Tuning an antibody against a YpeB-like protein

The starting design is an antibody Fv modelled against the strands of the peptidase YpeB-like protein from Permianibacter aggregans. Every structure and every change in binding described here comes from calculation, not experiment.

Target: MVVYMRSVLLTWLLLCGGPAYSWSAPEPLHAAQQRTITESQAASAALRAVPGKVLGVQKIQNGERVLYKVKILTDDGRVRIVTVDGSTGNVLSR

Starting design: VH: EVQLVESGGGLVQPGGSLRLSCAASGFTFSDYEFSWVRQAPGKGLEWVSLIIKSGSTYYADSVKGRFIISRDNSKNTLYLQMNSLRAEDTAVYYCARYDFRYDREVWGQGTTVTVSS VL: DIQLTQSPSFLSASVGDRVTITCRASQGDNDALAWYQQKPGKAPKLLIYGADNLESGVPSRFSGSGSGTEFKLTISSLQPEDFATYYCQQLGSGLTFTFGQGTRLEIK

A model of the two together, with the target as the first chain:
Amino acid sequence: MVVYMRSVLLTWLLLCGGPAYSWSAPEPLHAAQQRTITESQAASAALRAVPGKVLGVQKIQNGERVLYKVKILTDDGRVRIVTVDGSTGNVLSR
Amino acid sequence: EVQLVESGGGLVQPGGSLRLSCAASGFTFSDYEFSWVRQAPGKGLEWVSLIIKSGSTYYADSVKGRFIISRDNSKNTLYLQMNSLRAEDTAVYYCARYDFRYDREVWGQGTTVTVSS
Amino acid sequence: DIQLTQSPSFLSASVGDRVTITCRASQGDNDALAWYQQKPGKAPKLLIYGADNLESGVPSRFSGSGSGTEFKLTISSLQPEDFATYYCQQLGSGLTFTFGQGTRLEIK
């Protein structure tokens, strides 16, 4: 005389082992939604496009948009102005 | 207040020498570039020389080899040594502080150099 | 070396006129161009830097424009205090500067 209500609750421990799906290359703008890049970062970006000596960096604020004009003395003695996007770090003109 | 005060102008004979000074105040001298600009009587402005923060110097062809720009950051003073002076060097000489970031210059009031026999 | 040519060399105009002075560079390396005003017996006064930026304290009737080889200074409504000589200046290669020959503006 044993009345047993038998409920076997199978508890599956779902250990999260799902693979991280590949992170697609992001659109450039979502990586740049943080604060404006620094003048040093803008100078570095400009130097990669136009090698030389940085003479100065001008920050231009146009509403919420920031541009950097990086003035570079090239080895041949020319003065180049490289425009860098302040949110993405992209070179906009050489 | 930013101030640039030139001195050392005067009358000198052709072939002579003269040293101009530019005393600076109201800003950190070592953070800037400096230039000399001249204006002959009744004539336009003529750039003469530039010295940048690193100490590199640049000259107009008309003065190259005769004039020497220098700076003394400990005295907040810019200099122009003018040698082998000629009548065409007669001018008011201005010193100017240059800023590569904005392409802005701030000027002194000038000192007069007269080269005459 | 960059050569800067201003036109006109001389201009006579009336109070209230719109005046434009042109500066042409022999080559268009950059837009590091400034405009200066000079009155007799005075040091030059900066009006415009970097081709189109108005210097602090300069009246808004002054404006600069242009790029490459052609730059303009415009006075939208000439005032009696604006008669002066105007110079453009550009930073050239080898860190040499050049001035234009000047434009003398007289009031009729």

Numbering is sequential along each chain. Antibody residues carry HC (heavy chain) or LC (light chain), and unprefixed residues belong to the target.

In CDR-H3, HC F100 lies against L55 and K71 and makes a backbone hydrogen bond to K71, which also forms a salt bridge with HC D103. HC R101 rests on V57, and HC Y102 on Q58. In CDR-L1, LC D29 pairs with R78 and LC N30 hydrogen-bonds to the V79 backbone. CDR-L3 spans L55, L73 and G77 to V79. Each round alters the best design so far, the incumbent.

Round 1. What does HC F100->L do in CDR-H3? Result: predicted binding is far weaker. Phenylalanine covers L55 and K71, whereas the leucine variant has no reliable placement. Leucine is also hydrophobic, so the ring's size and flat face probably matter.

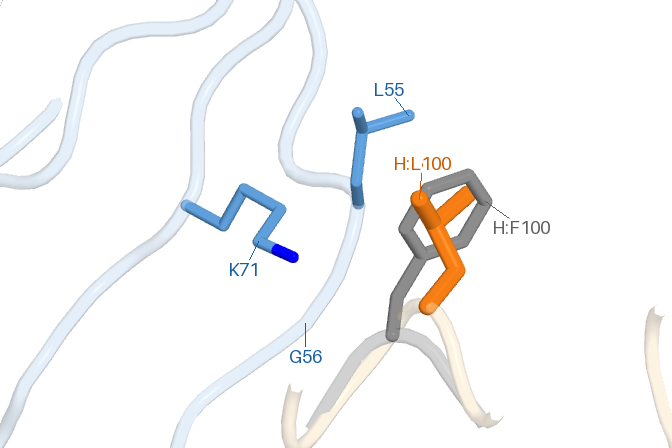
HC F100->L near L55, G56 and K71, with the old side chain gray, the new one orange and target residues blue. Only one of the repeated predictions is pictured each time, with dashes for its possible hydrogen bonds; the text counts only contacts that most of the models share.

Round 2. How does HC Y102->H + LC L95->W fare? Result: it scores below the incumbent. The tyrosine meets Q58, and the CDR-L3 leucine sits against L55 and L73. Tryptophan may crowd that hydrophobic patch, but the model cannot place this variant with confidence, and either substitution could be responsible.

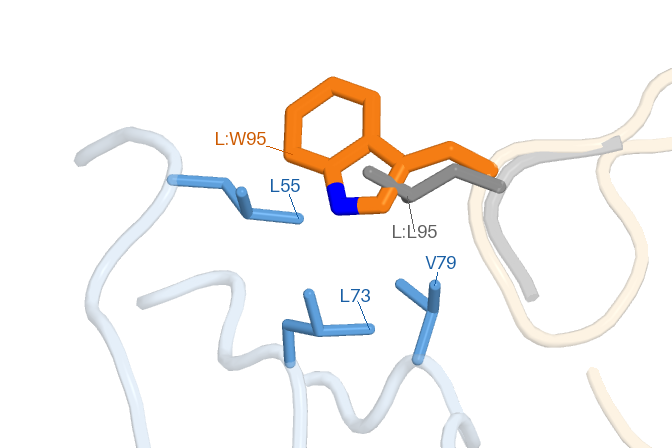
LC L95->W, overlaid on the earlier pose, beside L55, L73 and V79.

Round 3. What about HC I52->S + LC D29->N? Result: the calculation disfavors the pair. HC I52, in CDR-H2, only grazes K53, while LC D29 bridges to R78. Neutral asparagine gives up that charge pairing, a plausible cost, though the variant's pose is too uncertain to tell.

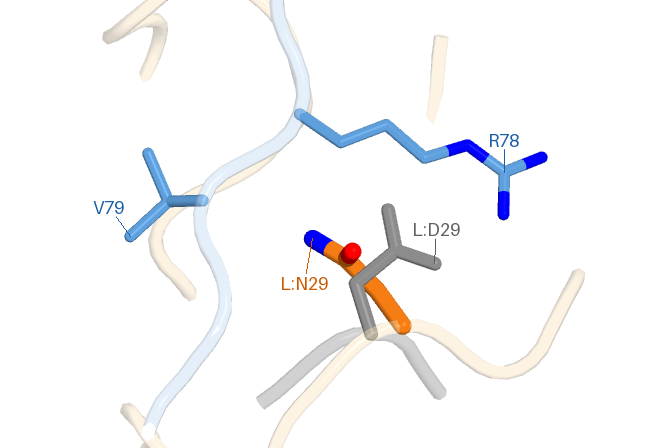
LC D29->N near R78 and V79.

Round 4. What happens with LC S93->E in CDR-L3? Result: predicted binding is stronger, and this becomes the incumbent. Serine simply rests against R78, while glutamate forms a salt bridge with it. LC D29 loses its own bridge, suggesting that R78 is better served from CDR-L3.

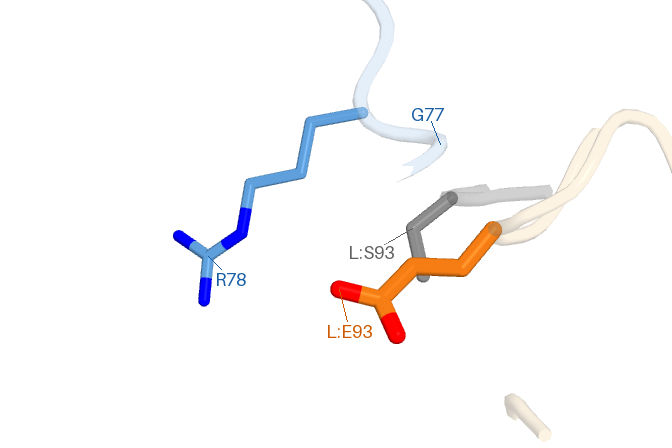
LC S93->E beside G77 and R78.

Round 5. How does HC R101->E + LC E93->S compare? Result: it scores far below the incumbent, with no trustworthy pose. Serine removes the acid just paired with R78, and glutamate reverses the charge of a residue lying along G56 and V57. Both may contribute.

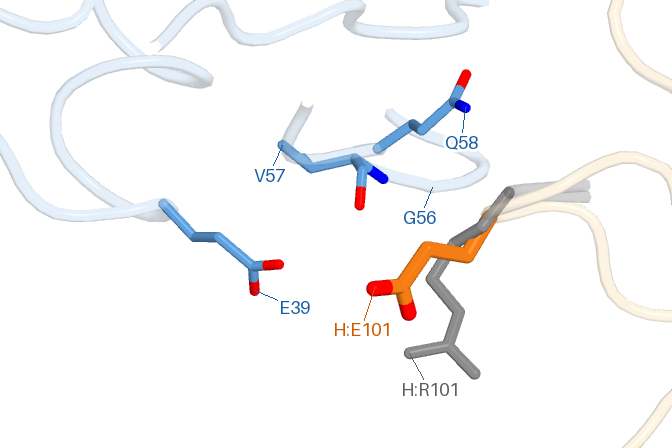
HC R101->E with E39, G56, V57 and Q58.

Round 6. What follows from HC D103->G + LC G94->T? Result: the pair is predicted to impair binding severely. In the incumbent, the aspartate bridges to K71 and the glycine shares a backbone hydrogen bond with G77. The variant cannot be placed reliably, and this round does not separate the loss of charge from the added bulk.

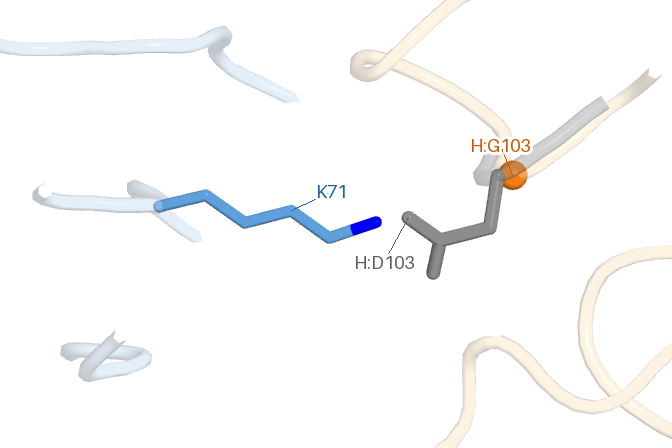
HC D103->G near K71.

Round 7. And HC Y102->W + LC L95->I? Result: predicted binding is weaker. Tryptophan still meets Q58, and isoleucine adds V79 to its contacts with L55 and L73. Elsewhere, LC E93 loses its bridge to R78 and HC S56 its hydrogen bond to K53, which may outweigh the extra packing.

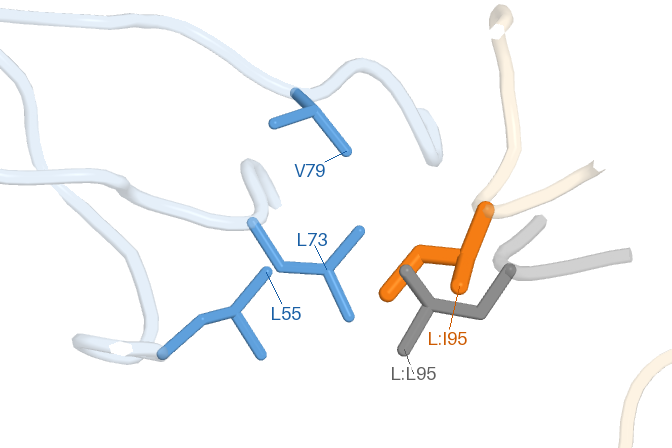
LC L95->I among L55, L73 and V79.

Round 8. Where does LC L91->I + LC E93->Y land? Result: below the incumbent. Isoleucine sits more closely against V79. Tyrosine spreads over D76, G77 and R78 and hydrogen-bonds to the D76 backbone, but the R78 salt bridge goes, as does the HC S56 bond to K53. Broader contact seems a poor trade for these interactions.

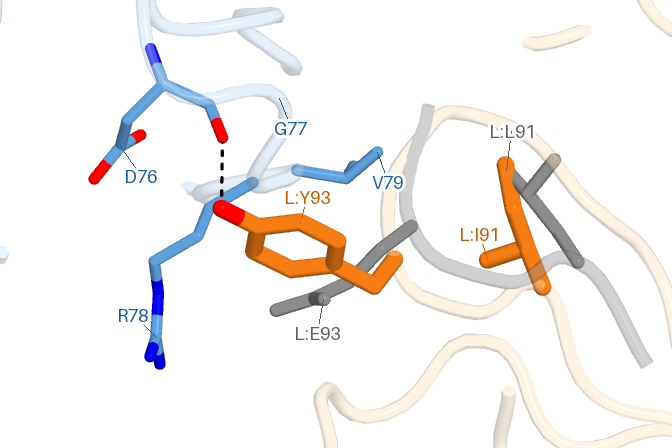
LC E93->Y and LC L91->I with D76, G77, R78 and V79.

Round 9. What does HC R101->V do? Result: it is disfavored by the calculation. Arginine runs along G56 and V57, while valine touches V57 and Q58. The long side chain or its charge may matter, but these contacts do not settle why.

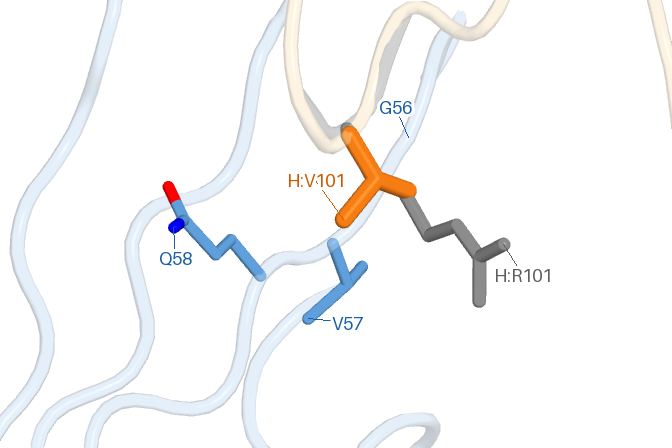
HC R101->V beside G56, V57 and Q58.

Round 10. What comes of HC S56->D + LC G94->T? Result: the pair is predicted to improve binding, and both are kept. In CDR-H2, aspartate turns a hydrogen bond with K53 into a salt bridge. Threonine trades the G77 backbone bond for contact with R78. Nearby, LC E93 gains a backbone hydrogen bond with V79, and LC L95 exchanges L55 for V79. Either substitution could supply the gain.

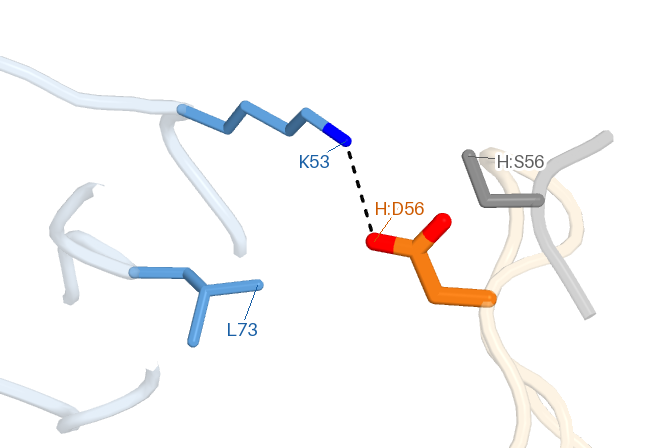
HC S56->D with K53 and L73.

Round 11. How about HC I52->L + HC Y102->K? Result: predicted binding falls. The isoleucine's faint contact with L55 and L73 gives way to no consistent contact, and lysine, like the tyrosine, only skims Q58. HC D56 loses its bridge to K53, a possible reason for the decline.

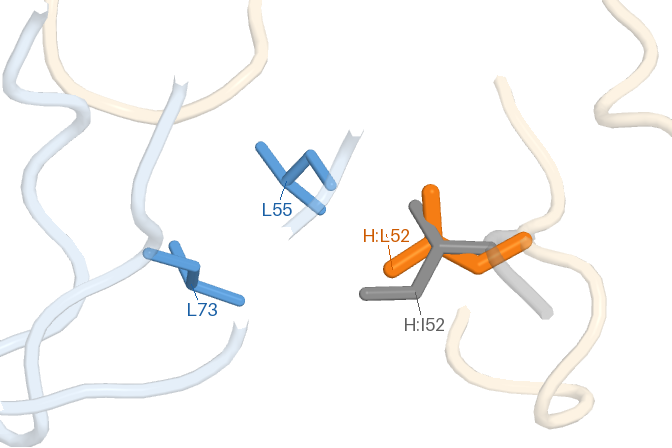
HC I52->L near L55 and L73.

Round 12. What does HC I52->L + HC R101->V give? Result: it scores below the incumbent. Leucine brushes L55 and L73 as isoleucine does, valine presses closer to V57 and Q58 than arginine, and the antibody shifts on the target. Valine is the likelier culprit, having been disfavored alone in round 9.

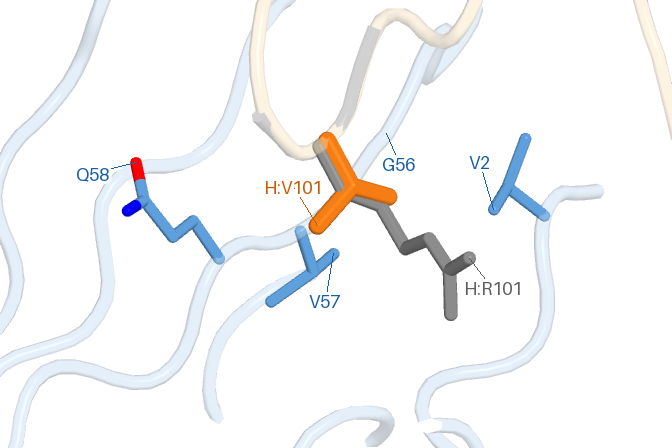
HC R101->V, with the old binder overlaid on the new pose, near V2, G56, V57 and Q58.

Round 13. How does HC I52->L + LC L95->I turn out? Result: the calculation favors it, making it the incumbent. HC L52 now settles against L55, while LC I95 keeps L73 and lets go of V79. Each has appeared in disfavored pairs, so their value may depend on sharing this hydrophobic patch, though neither is tested alone.

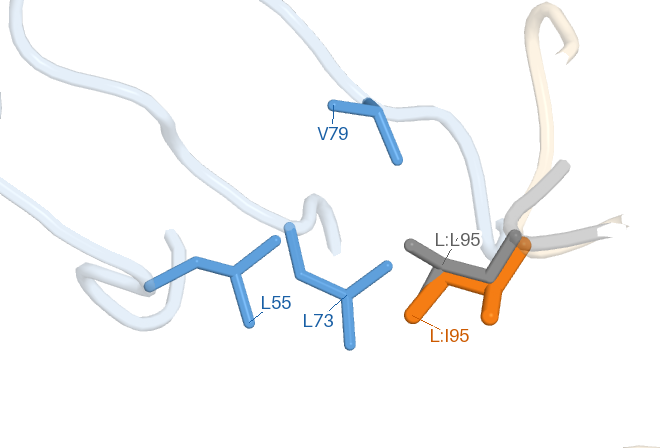
LC L95->I beside L55, L73 and V79.

Round 14. What is the effect of HC D103->K + LC T94->L? Result: predicted binding is much weaker, and no dependable pose emerges. Lysine replaces the acid paired with K71, inviting repulsion. Leucine also adds bulk where threonine lightly touches G77 and V79, so the cost may be shared.

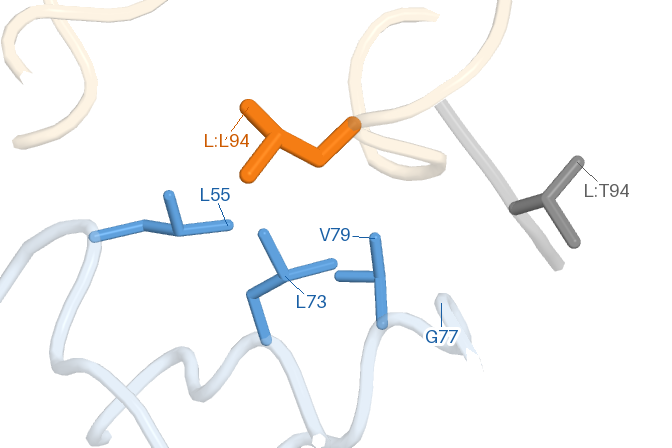
LC T94->L, overlaid on the earlier pose, with L55, L73, G77 and V79.

Round 15. What does HC S54->N do in CDR-H2? Result: predicted binding is about the same, and the incumbent stays. Serine has no regular contact with the target, and asparagine just reaches K53, apparently too lightly to matter.

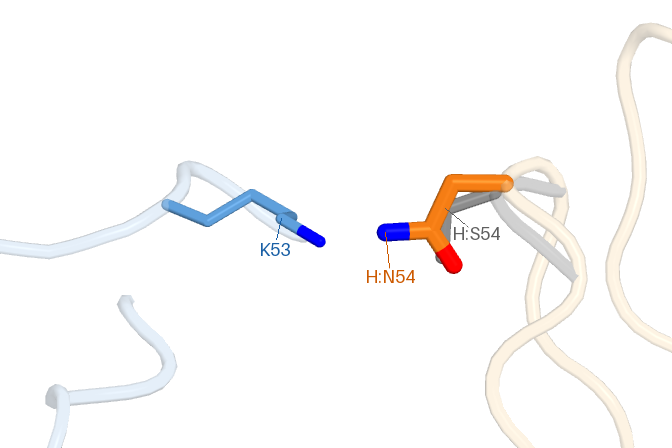
HC S54->N, with the old binder overlaid on the new pose, near K53.

Round 16. What about HC D103->G alone? Result: it is strongly disfavored by the calculation. The K71 salt bridge disappears, and HC F100 stops resting against K71, although LC L91 gains contact with V79. The aspartate may hold the lysine in place for the ring, and its loss could account for round 6.

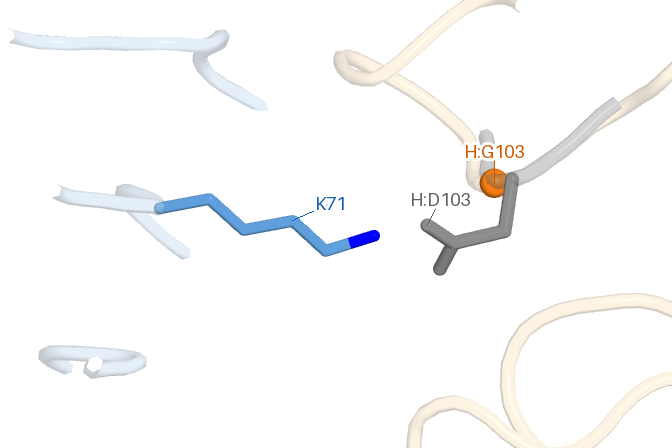
HC D103->G beside K71.

Round 17. How does HC S54->D fare? Result: it scores above the incumbent and is kept. Where serine made no steady contact, aspartate lies against K53 and forms a salt bridge, joining HC D56. Similarly sized asparagine made little difference, so the charge is the likely reason.

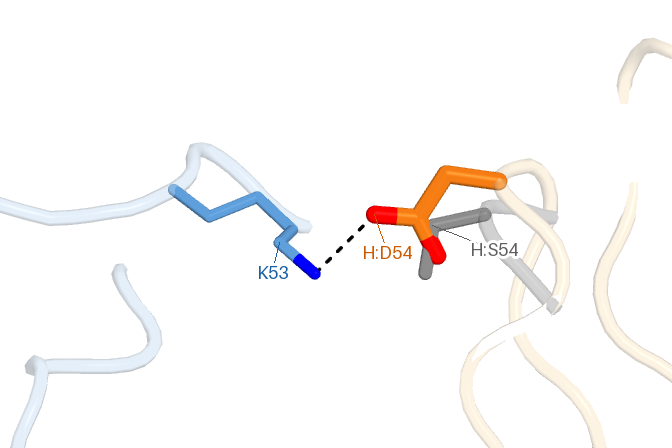
HC S54->D beside K53.

The best design carries HC I52->L + HC S54->D + HC S56->D + LC S93->E + LC G94->T + LC L95->I. It scores far above the start, and its interface is predicted with confidence.

Final design: VH: EVQLVESGGGLVQPGGSLRLSCAASGFTFSDYEFSWVRQAPGKGLEWVSLILKDGDTYYADSVKGRFIISRDNSKNTLYLQMNSLRAEDTAVYYCARYDFRYDREVWGQGTTVTVSS VL: DIQLTQSPSFLSASVGDRVTITCRASQGDNDALAWYQQKPGKAPKLLIYGADNLESGVPSRFSGSGSGTEFKLTISSLQPEDFATYYCQQLGETITFTFGQGTRLEIK

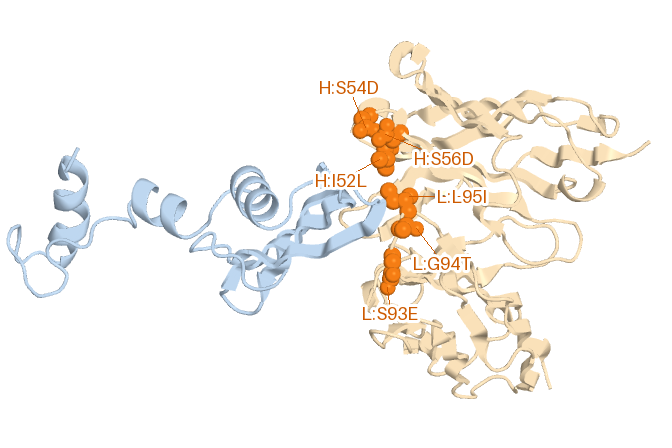
The final complex, with the target pale blue, the antibody pale orange and side chains that differ from the start as orange spheres.

What does this target want? The predictions favor acids facing its basic residues: aspartates at HC 54 and 56 for K53, aspartate at HC 103 for K71, and glutamate at LC 93 for R78. They favor an aromatic ring at HC 100, over L55 and K71, and arginine at HC 101, along G56 and V57. Leucine at HC 52 and isoleucine at LC 95 suit L55 and L73 as a pair. Tyrosine at HC 102 and threonine at LC 94 remain against Q58 and G77, though their individual contributions are untested.

The clearest things to avoid are removing the acid at HC 103 and replacing HC F100 with leucine, followed by valine at HC 101. Bulky replacements at LC 93 to 95 are disfavored too, though only ever in pairs. In these models, extra contact is a poor bargain when it costs a salt bridge.